Mutating a two-helix minibinder against a Helicobacter phosphoribosyltransferase domain-containing protein

The surface this binder covers is a patchwork of helix, strand and loop, with aromatic and sulfur-containing side chains alongside a histidine, a threonine and an arginine. It belongs to a phosphoribosyltransferase domain-containing protein from Helicobacter, and the 68-residue minibinder lays two helices across it.

Target sequence: MKKTIYYAYADFLDDMKALSARIEAEFGIPQAIVCIARGGMCMSHFLALKWNLRAESIYTINATSYADREAKHSLTLGEIPHIEQNRVLIVDEIVDSGRSLSAVMRSLNKAYPRDKFGKEFASAVIFQKSGASVVADFYVRENKEWIDFFWEVDMLDS

Starting binder: SRERERERERDQQILRDAQRFVELARGYAEAYAPAGGQDAELFAQIFAEAQQGHADFKERVERKAREQ

Here is the predicted structure of the unmutated complex.
């Protein structure tokens, strides 16, 4: 019952090329990225380089879930950034329960109401869990297994 | 054995990937350190954790190599 898939750096490179191409075609080249930390960090770096985004166009929102450590459902969301740009991509590595992505999207829409701001938000993840209550606007893979990401080396046990 | 050879190859892949992540995390920490604030603190923490995870895994791989 410990079936876990290792997500390697080479897998990541291929997925980011495919994901970025689809985002460009369907949403347009984002002017800013909102990284849901920590899982979104590698994606934010790769995509910022590809789209020539400056550091000030990369924003971070901490979404701390206690489920992995305490088996609880609580979520703590950091401050919503002051975003200057209008075409904004929100990134995370996975949609599992959908709580983090849902909370972030809700908070961004509340902070930047469409009737007062001309902002467009889209979400992108690598893994979309089957049956999640939230579906990202863009995803690469649908998962059923546990994922060990290469950036989580300290959490690898198999 | 084929099973042990696959394990060594997987360990080497993970170790290479972990080193790449440490380098990425270092770059972020250095880029955001001058500005300070929440982003600088976050990337510094991620870099420290990446370094620890890489070091721990590297020691496990090296210990296995000494046993063989």

Every structure and binding effect here is a computer prediction, not a measurement. All mutations are on the binder, and each mutant is built from and compared with the best design so far.

1. Phe21→Leu on the binder: predicted binding is down against the starting design. Phe21, on helix 1, sits against target Met41, Cys42, Phe150 and Trp151, whereas the leucine mutant cannot be placed reliably. Leucine is still hydrophobic, so this patch probably prefers a flat ring.

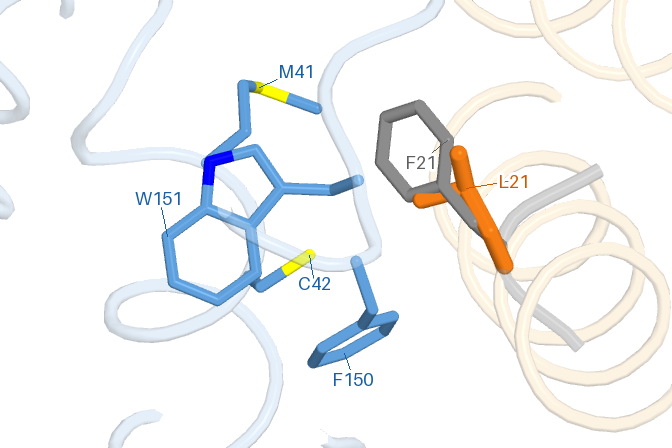
Phe21→Leu, with the old side chain in gray, the new one in orange, and target Met41, Cys42, Phe150 and Trp151 in blue. Here and below, any dashes link polar atoms that lie close in one sampled model; some don't hold up in repeat predictions, and the text doesn't count them.

2. The Ala18→Ser, Phe21→Glu, Tyr28→Arg mutant's predicted affinity falls sharply. The original residues touch target Val153, the aromatic patch and His45 respectively, and no convincing complex emerges without them. Burying a carboxylate among rings is probably costly, though any of the three mutations could contribute.

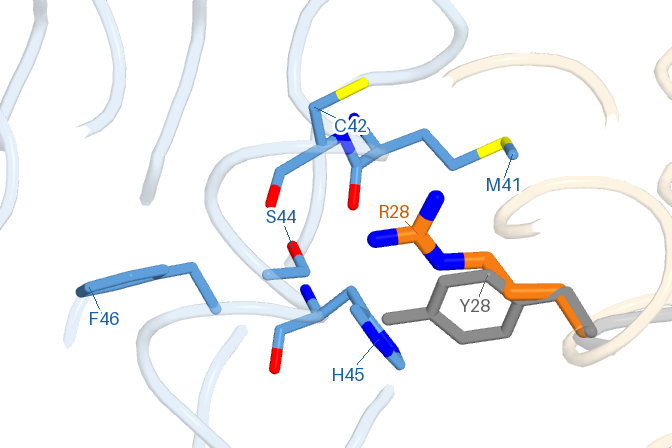
Tyr28→Arg, overlaid on the earlier design's pose, near target Met41, His45 and Phe46.

3. For Gln13→Arg with Ala25→Leu, the computed call is unfavorable. Gln13 only grazes target Tyr6 and Ala8, and Ala25 grazes target Met41. Both replacements are larger, but such light contacts and an uncertain mutant structure leave the loss unexplained.

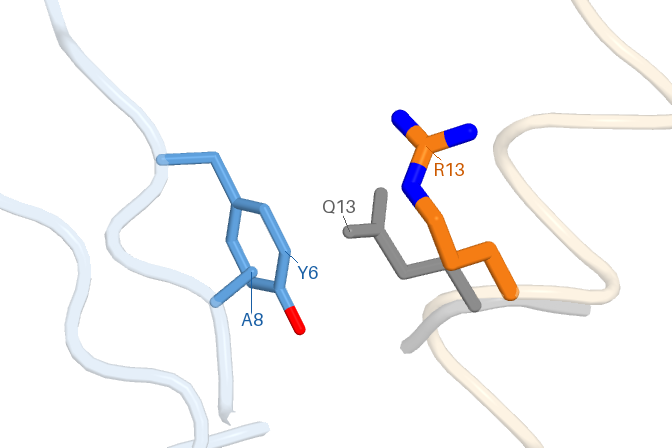
Gln13→Arg beside target Tyr6 and Ala8.

4. Arg10→Leu with Ile14→Tyr sends predicted binding far down. Arg10 has no lasting contact, while Ile14 rests on target Tyr6 and Leu156. A bulky tyrosine may not fit there, although the mutant gives no dependable pose to check.

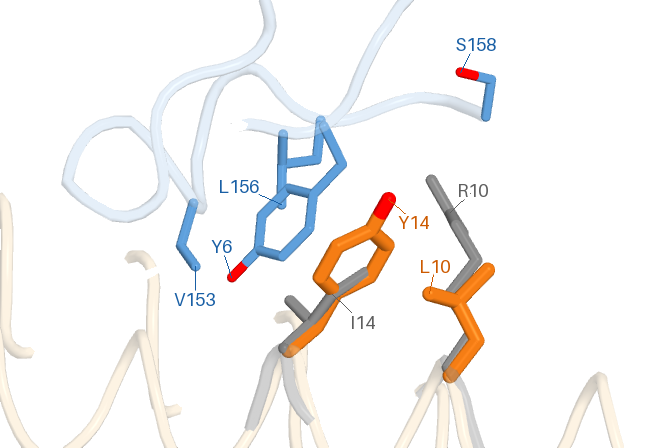
Ile14→Tyr and Arg10→Leu, overlaid on the earlier pose, with target Tyr6, Val153 and Leu156.

5. The Phe21→Tyr, Ala25→Leu, Gly53→Asn mutant's modelled affinity is about maintained. Tyr21 keeps target Cys42, Phe150 and Trp151, consistent with a ring being what matters, but lets go of Met41. Leu25 and Asn53 find no steady partner. The binder shifts, and its Tyr28 loses a hydrogen bond to the target's His45 backbone. The starting design stays in place.

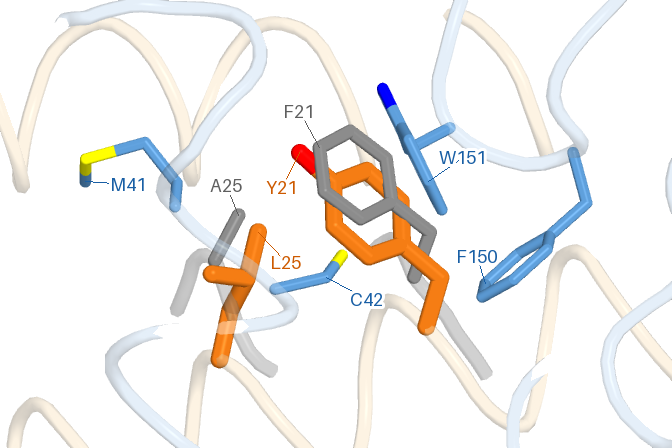
Phe21→Tyr and Ala25→Leu with target Met41, Cys42, Phe150 and Trp151.

6. For Asp39→Leu with Phe43→Trp, both on helix 2, the prediction is strongly favorable. Position 39 trades a hydrogen bond to target Thr60 for nonpolar contact with Ile58, and Trp43 stays on target Met41. Helix 1 adjusts too: Tyr32 now stacks up against target His45 and hydrogen bonds to it, Leu24 moves from target His45 to Tyr9, and Tyr28 loses target Met41 and its backbone hydrogen bond. Better hydrophobic burial is a plausible cause, but the credit cannot be divided. Both mutations carry forward.

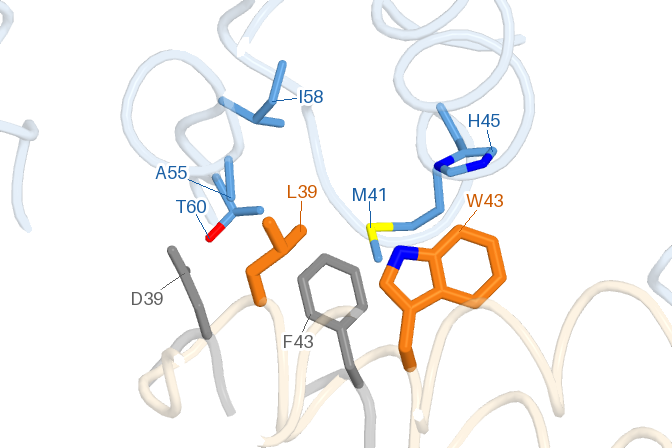
Asp39→Leu and Phe43→Trp with target Met41, His45, Ile58 and Thr60.

7. Phe21→Val, Trp43→Asp and His54→Phe: predicted binding is far below the best design so far. No reliable complex results. His54 only brushes target Val153, so the likelier problem is removing two rings, one from the aromatic patch and one from target Met41.

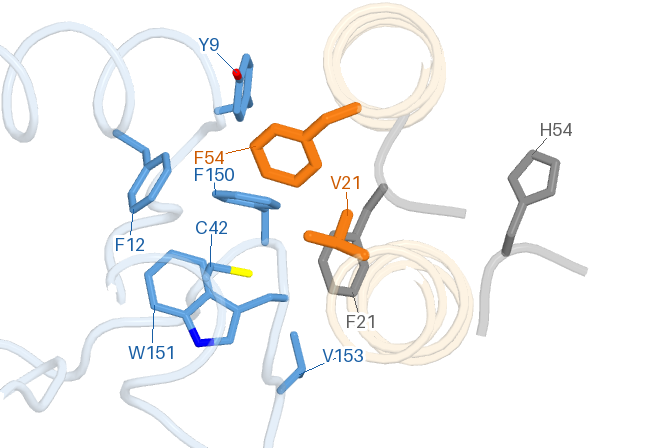
Phe21→Val and His54→Phe with target Cys42, Phe150, Trp151 and Val153.

8. The Phe21→Gln mutant's expected affinity drops steeply. The packing against target Cys42, Phe150 and Trp151 gives way to an uncertain pose. This single mutation pins the loss on position 21, where a flexible, polar amide presumably substitutes poorly for a ring.

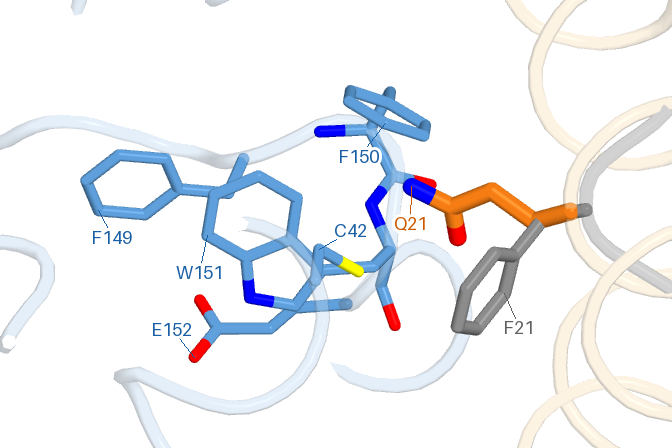
Phe21→Gln, overlaid on the earlier pose, with target Cys42, Phe150 and Trp151.

9. For Asp17→Ile with Trp43→Ile, the computed verdict is strongly unfavorable. Asp17 hydrogen bonds to target Tyr6 and the backbone of Tyr9, which an isoleucine side chain cannot do. Ile43 also offers target Met41 less surface than tryptophan. Either could explain why the mutant finds no clear placement.

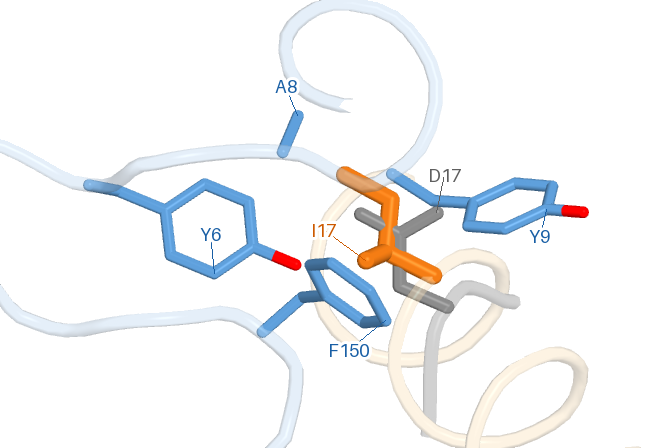
Asp17→Ile, overlaid on the earlier pose, with target Tyr6, Tyr9 and Phe150.

10. Phe21→Ile, Tyr28→Trp and Ile46→Asp take predicted binding down a long way. Ile21 holds target Phe150 and Trp151 but loses Cys42, Trp28 remains on target His45, and Asp46 gains a salt bridge to target Arg38. Meanwhile binder Tyr32 comes off that histidine and binder Leu42 off that arginine. The new charge pair apparently cannot pay for the lost contacts.

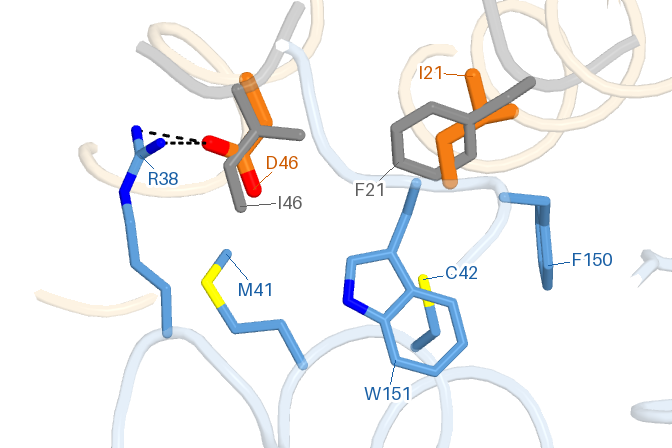
Phe21→Ile and Ile46→Asp with target Arg38, Met41, Phe150 and Trp151.

11. The Ala18→Lys, Arg20→Leu, Ala31→Glu mutant's predicted affinity increases. Where Ala18 touched target Val153, the longer lysine hydrogen bonds to the backbone of target Glu152. Leu20 covers target Tyr9 without arginine's charge, and Glu31 just skims target His45. Binder Phe57 also leaves target Val153. The new bond or the nonpolar cover may be responsible, and all three mutations are kept.

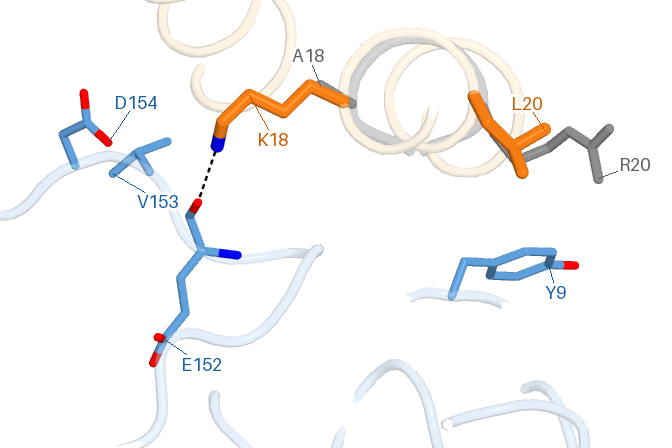
Ala18→Lys and Arg20→Leu with target Tyr9, Glu152 and Val153.

12. For Tyr28→Ala, the predicted effect is favorable. Alanine still touches target His45, and now binder Leu24 and Trp43 reach it too, with Leu24 leaving target Tyr9. Binder Ile14 picks up target Met155. The tyrosine was probably keeping its neighbors from closing around the histidine. Ala28 carries forward.

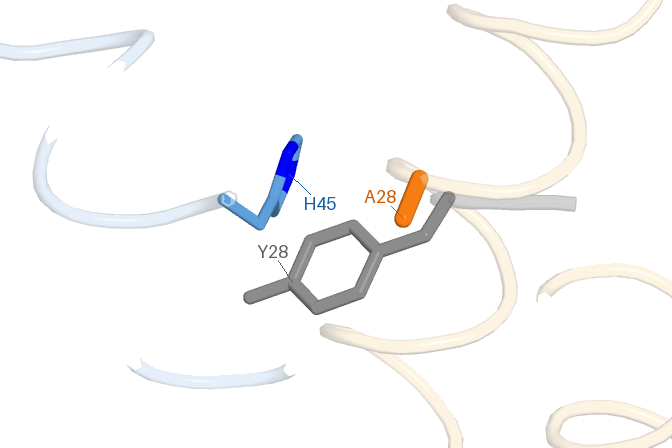
Tyr28→Ala beside target His45.

13. Phe21→Tyr, Leu24→Trp and Tyr32→Gln: modelled binding is down. Tyr21 preserves its contacts, and Trp24 spreads across target Tyr9, Phe12, Cys42, His45 and Phe46. Gln32, however, retains only target Ala55, giving up His45 and Ile58, and binder Ile14 and Leu42 each lose a partner. These losses may outweigh the tryptophan's broader reach.

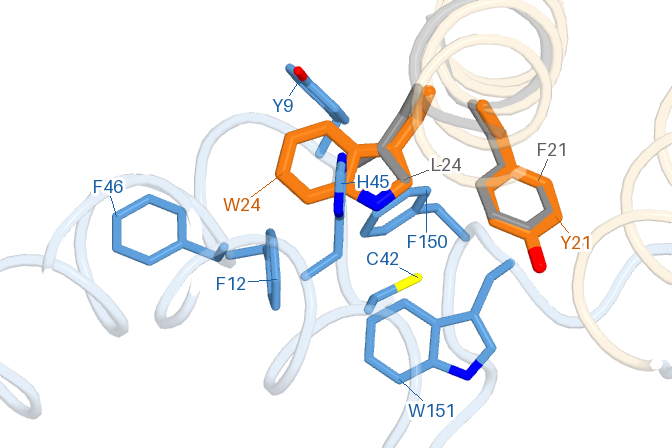
Leu24→Trp and Phe21→Tyr with target Tyr9, Cys42, His45, Phe150 and Trp151.

14. The Asp17→Trp, Ala28→Asn mutant's computed affinity decreases greatly. It has no trustworthy pose. Tryptophan removes the carboxylate that bonds to target Tyr6 and Tyr9, while asparagine adds polar bulk beside target His45, and both could hurt.

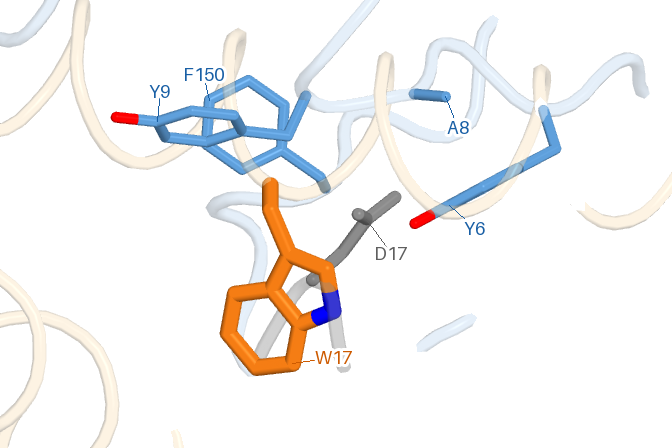
Asp17→Trp, overlaid on the earlier pose, with target Tyr6, Tyr9 and Phe150.

15. For Asp17→Glu, the prediction is unfavorable. Glutamate keeps the hydrogen bonds to target Tyr6 and the Tyr9 backbone, and also touches Ala8. But binder Ile14, Lys18 and Leu24 lose their hold on target Tyr6, Glu152 and His45 respectively. The extra methylene seems to preserve the local bonds by nudging helix 1 out of place.

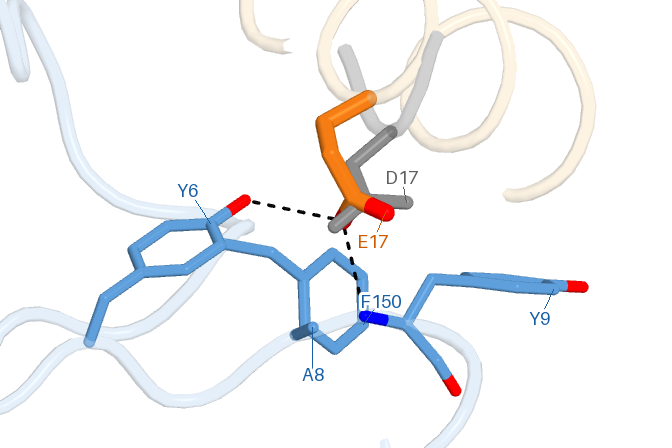
Asp17→Glu with target Tyr6, Ala8 and Tyr9.

16. Phe21→His, Gln38→Glu and Ile46→Leu leave predicted binding roughly flat. His21 stays on target Phe150 and Trp151, and binder Leu24 takes over target Cys42. Glu38 loses the hydrogen bond to target Thr60, and Leu46 keeps target Met41 but not Arg38. Even a polar ring appears tolerable at 21 in this combination. None of these is kept.

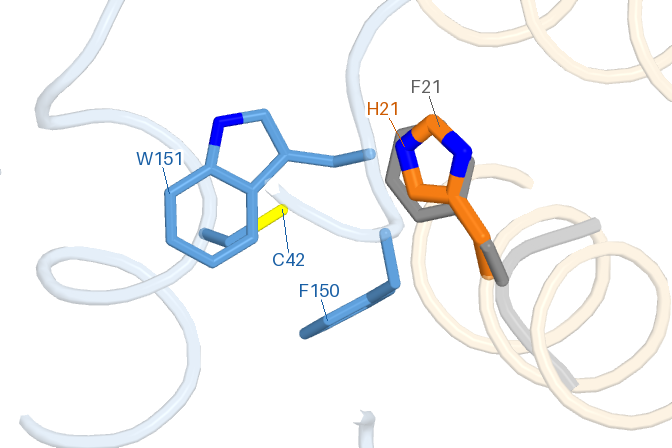
Phe21→His with target Cys42, Phe150 and Trp151.

17. The Tyr32→Phe, Leu39→Arg, Glu49→His mutant's predicted affinity falls heavily. Phe32, lacking the hydroxyl, loses target His45 and Ile58, and His49 drops the salt bridge to target Arg38. Arg39 swaps packing on target Ala55 and Ile58 for hydrogen bonds to their backbones, while binder Gln38 and Leu42 leave target Thr60. The blame may well be shared.

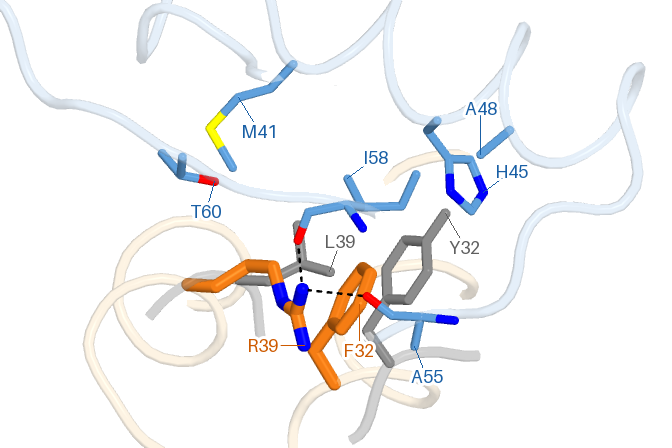
Leu39→Arg and Tyr32→Phe with target His45, Ala55, Ile58 and Thr60.

The best design overall is mutant 12, carrying Ala18→Lys, Arg20→Leu, Tyr28→Ala, Ala31→Glu, Asp39→Leu and Phe43→Trp. It is predicted to bind far better than the start, with a confidently modelled interface.

Final binder: SRERERERERDQQILRDKQLFVELARGAAEEYAPAGGQLAELWAQIFAEAQQGHADFKERVERKAREQ

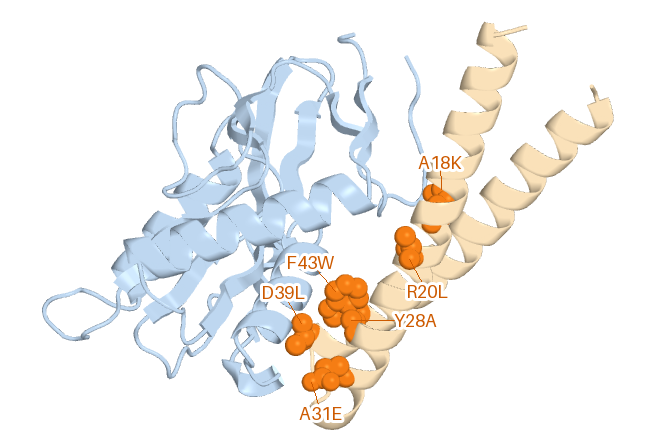
The final complex, with the target in pale blue, the binder in pale orange and the side chains that differ from the start as orange spheres.

So what does this target want? On helix 1, the predictions favor an aromatic ring at 21 against target Phe150 and Trp151, with phenylalanine retained and tyrosine or histidine tolerated in some combinations. They favor a short carboxylate at 17 for target Tyr6 and the Tyr9 backbone. Around target His45, the preferred arrangement is a small Ala28 flanked by Leu24 and a hydrogen-bonding Tyr32. Lys18 and Leu20 look useful, though only as part of a group.

On helix 2, the predictions favor hydrophobic side chains: Leu39 on target Ala55 and Ile58, and Leu42, Trp43 and Ile46 around target Met41. Binder Glu49 adds a salt bridge to target Arg38. Support for these comes from contacts and combined mutations, so it is less direct. The clearest things to avoid are a non-aromatic residue at 21, a longer side chain at 17 and a bulky ring at 28. Be wary, too, of any new contact that comes at the expense of packing elsewhere.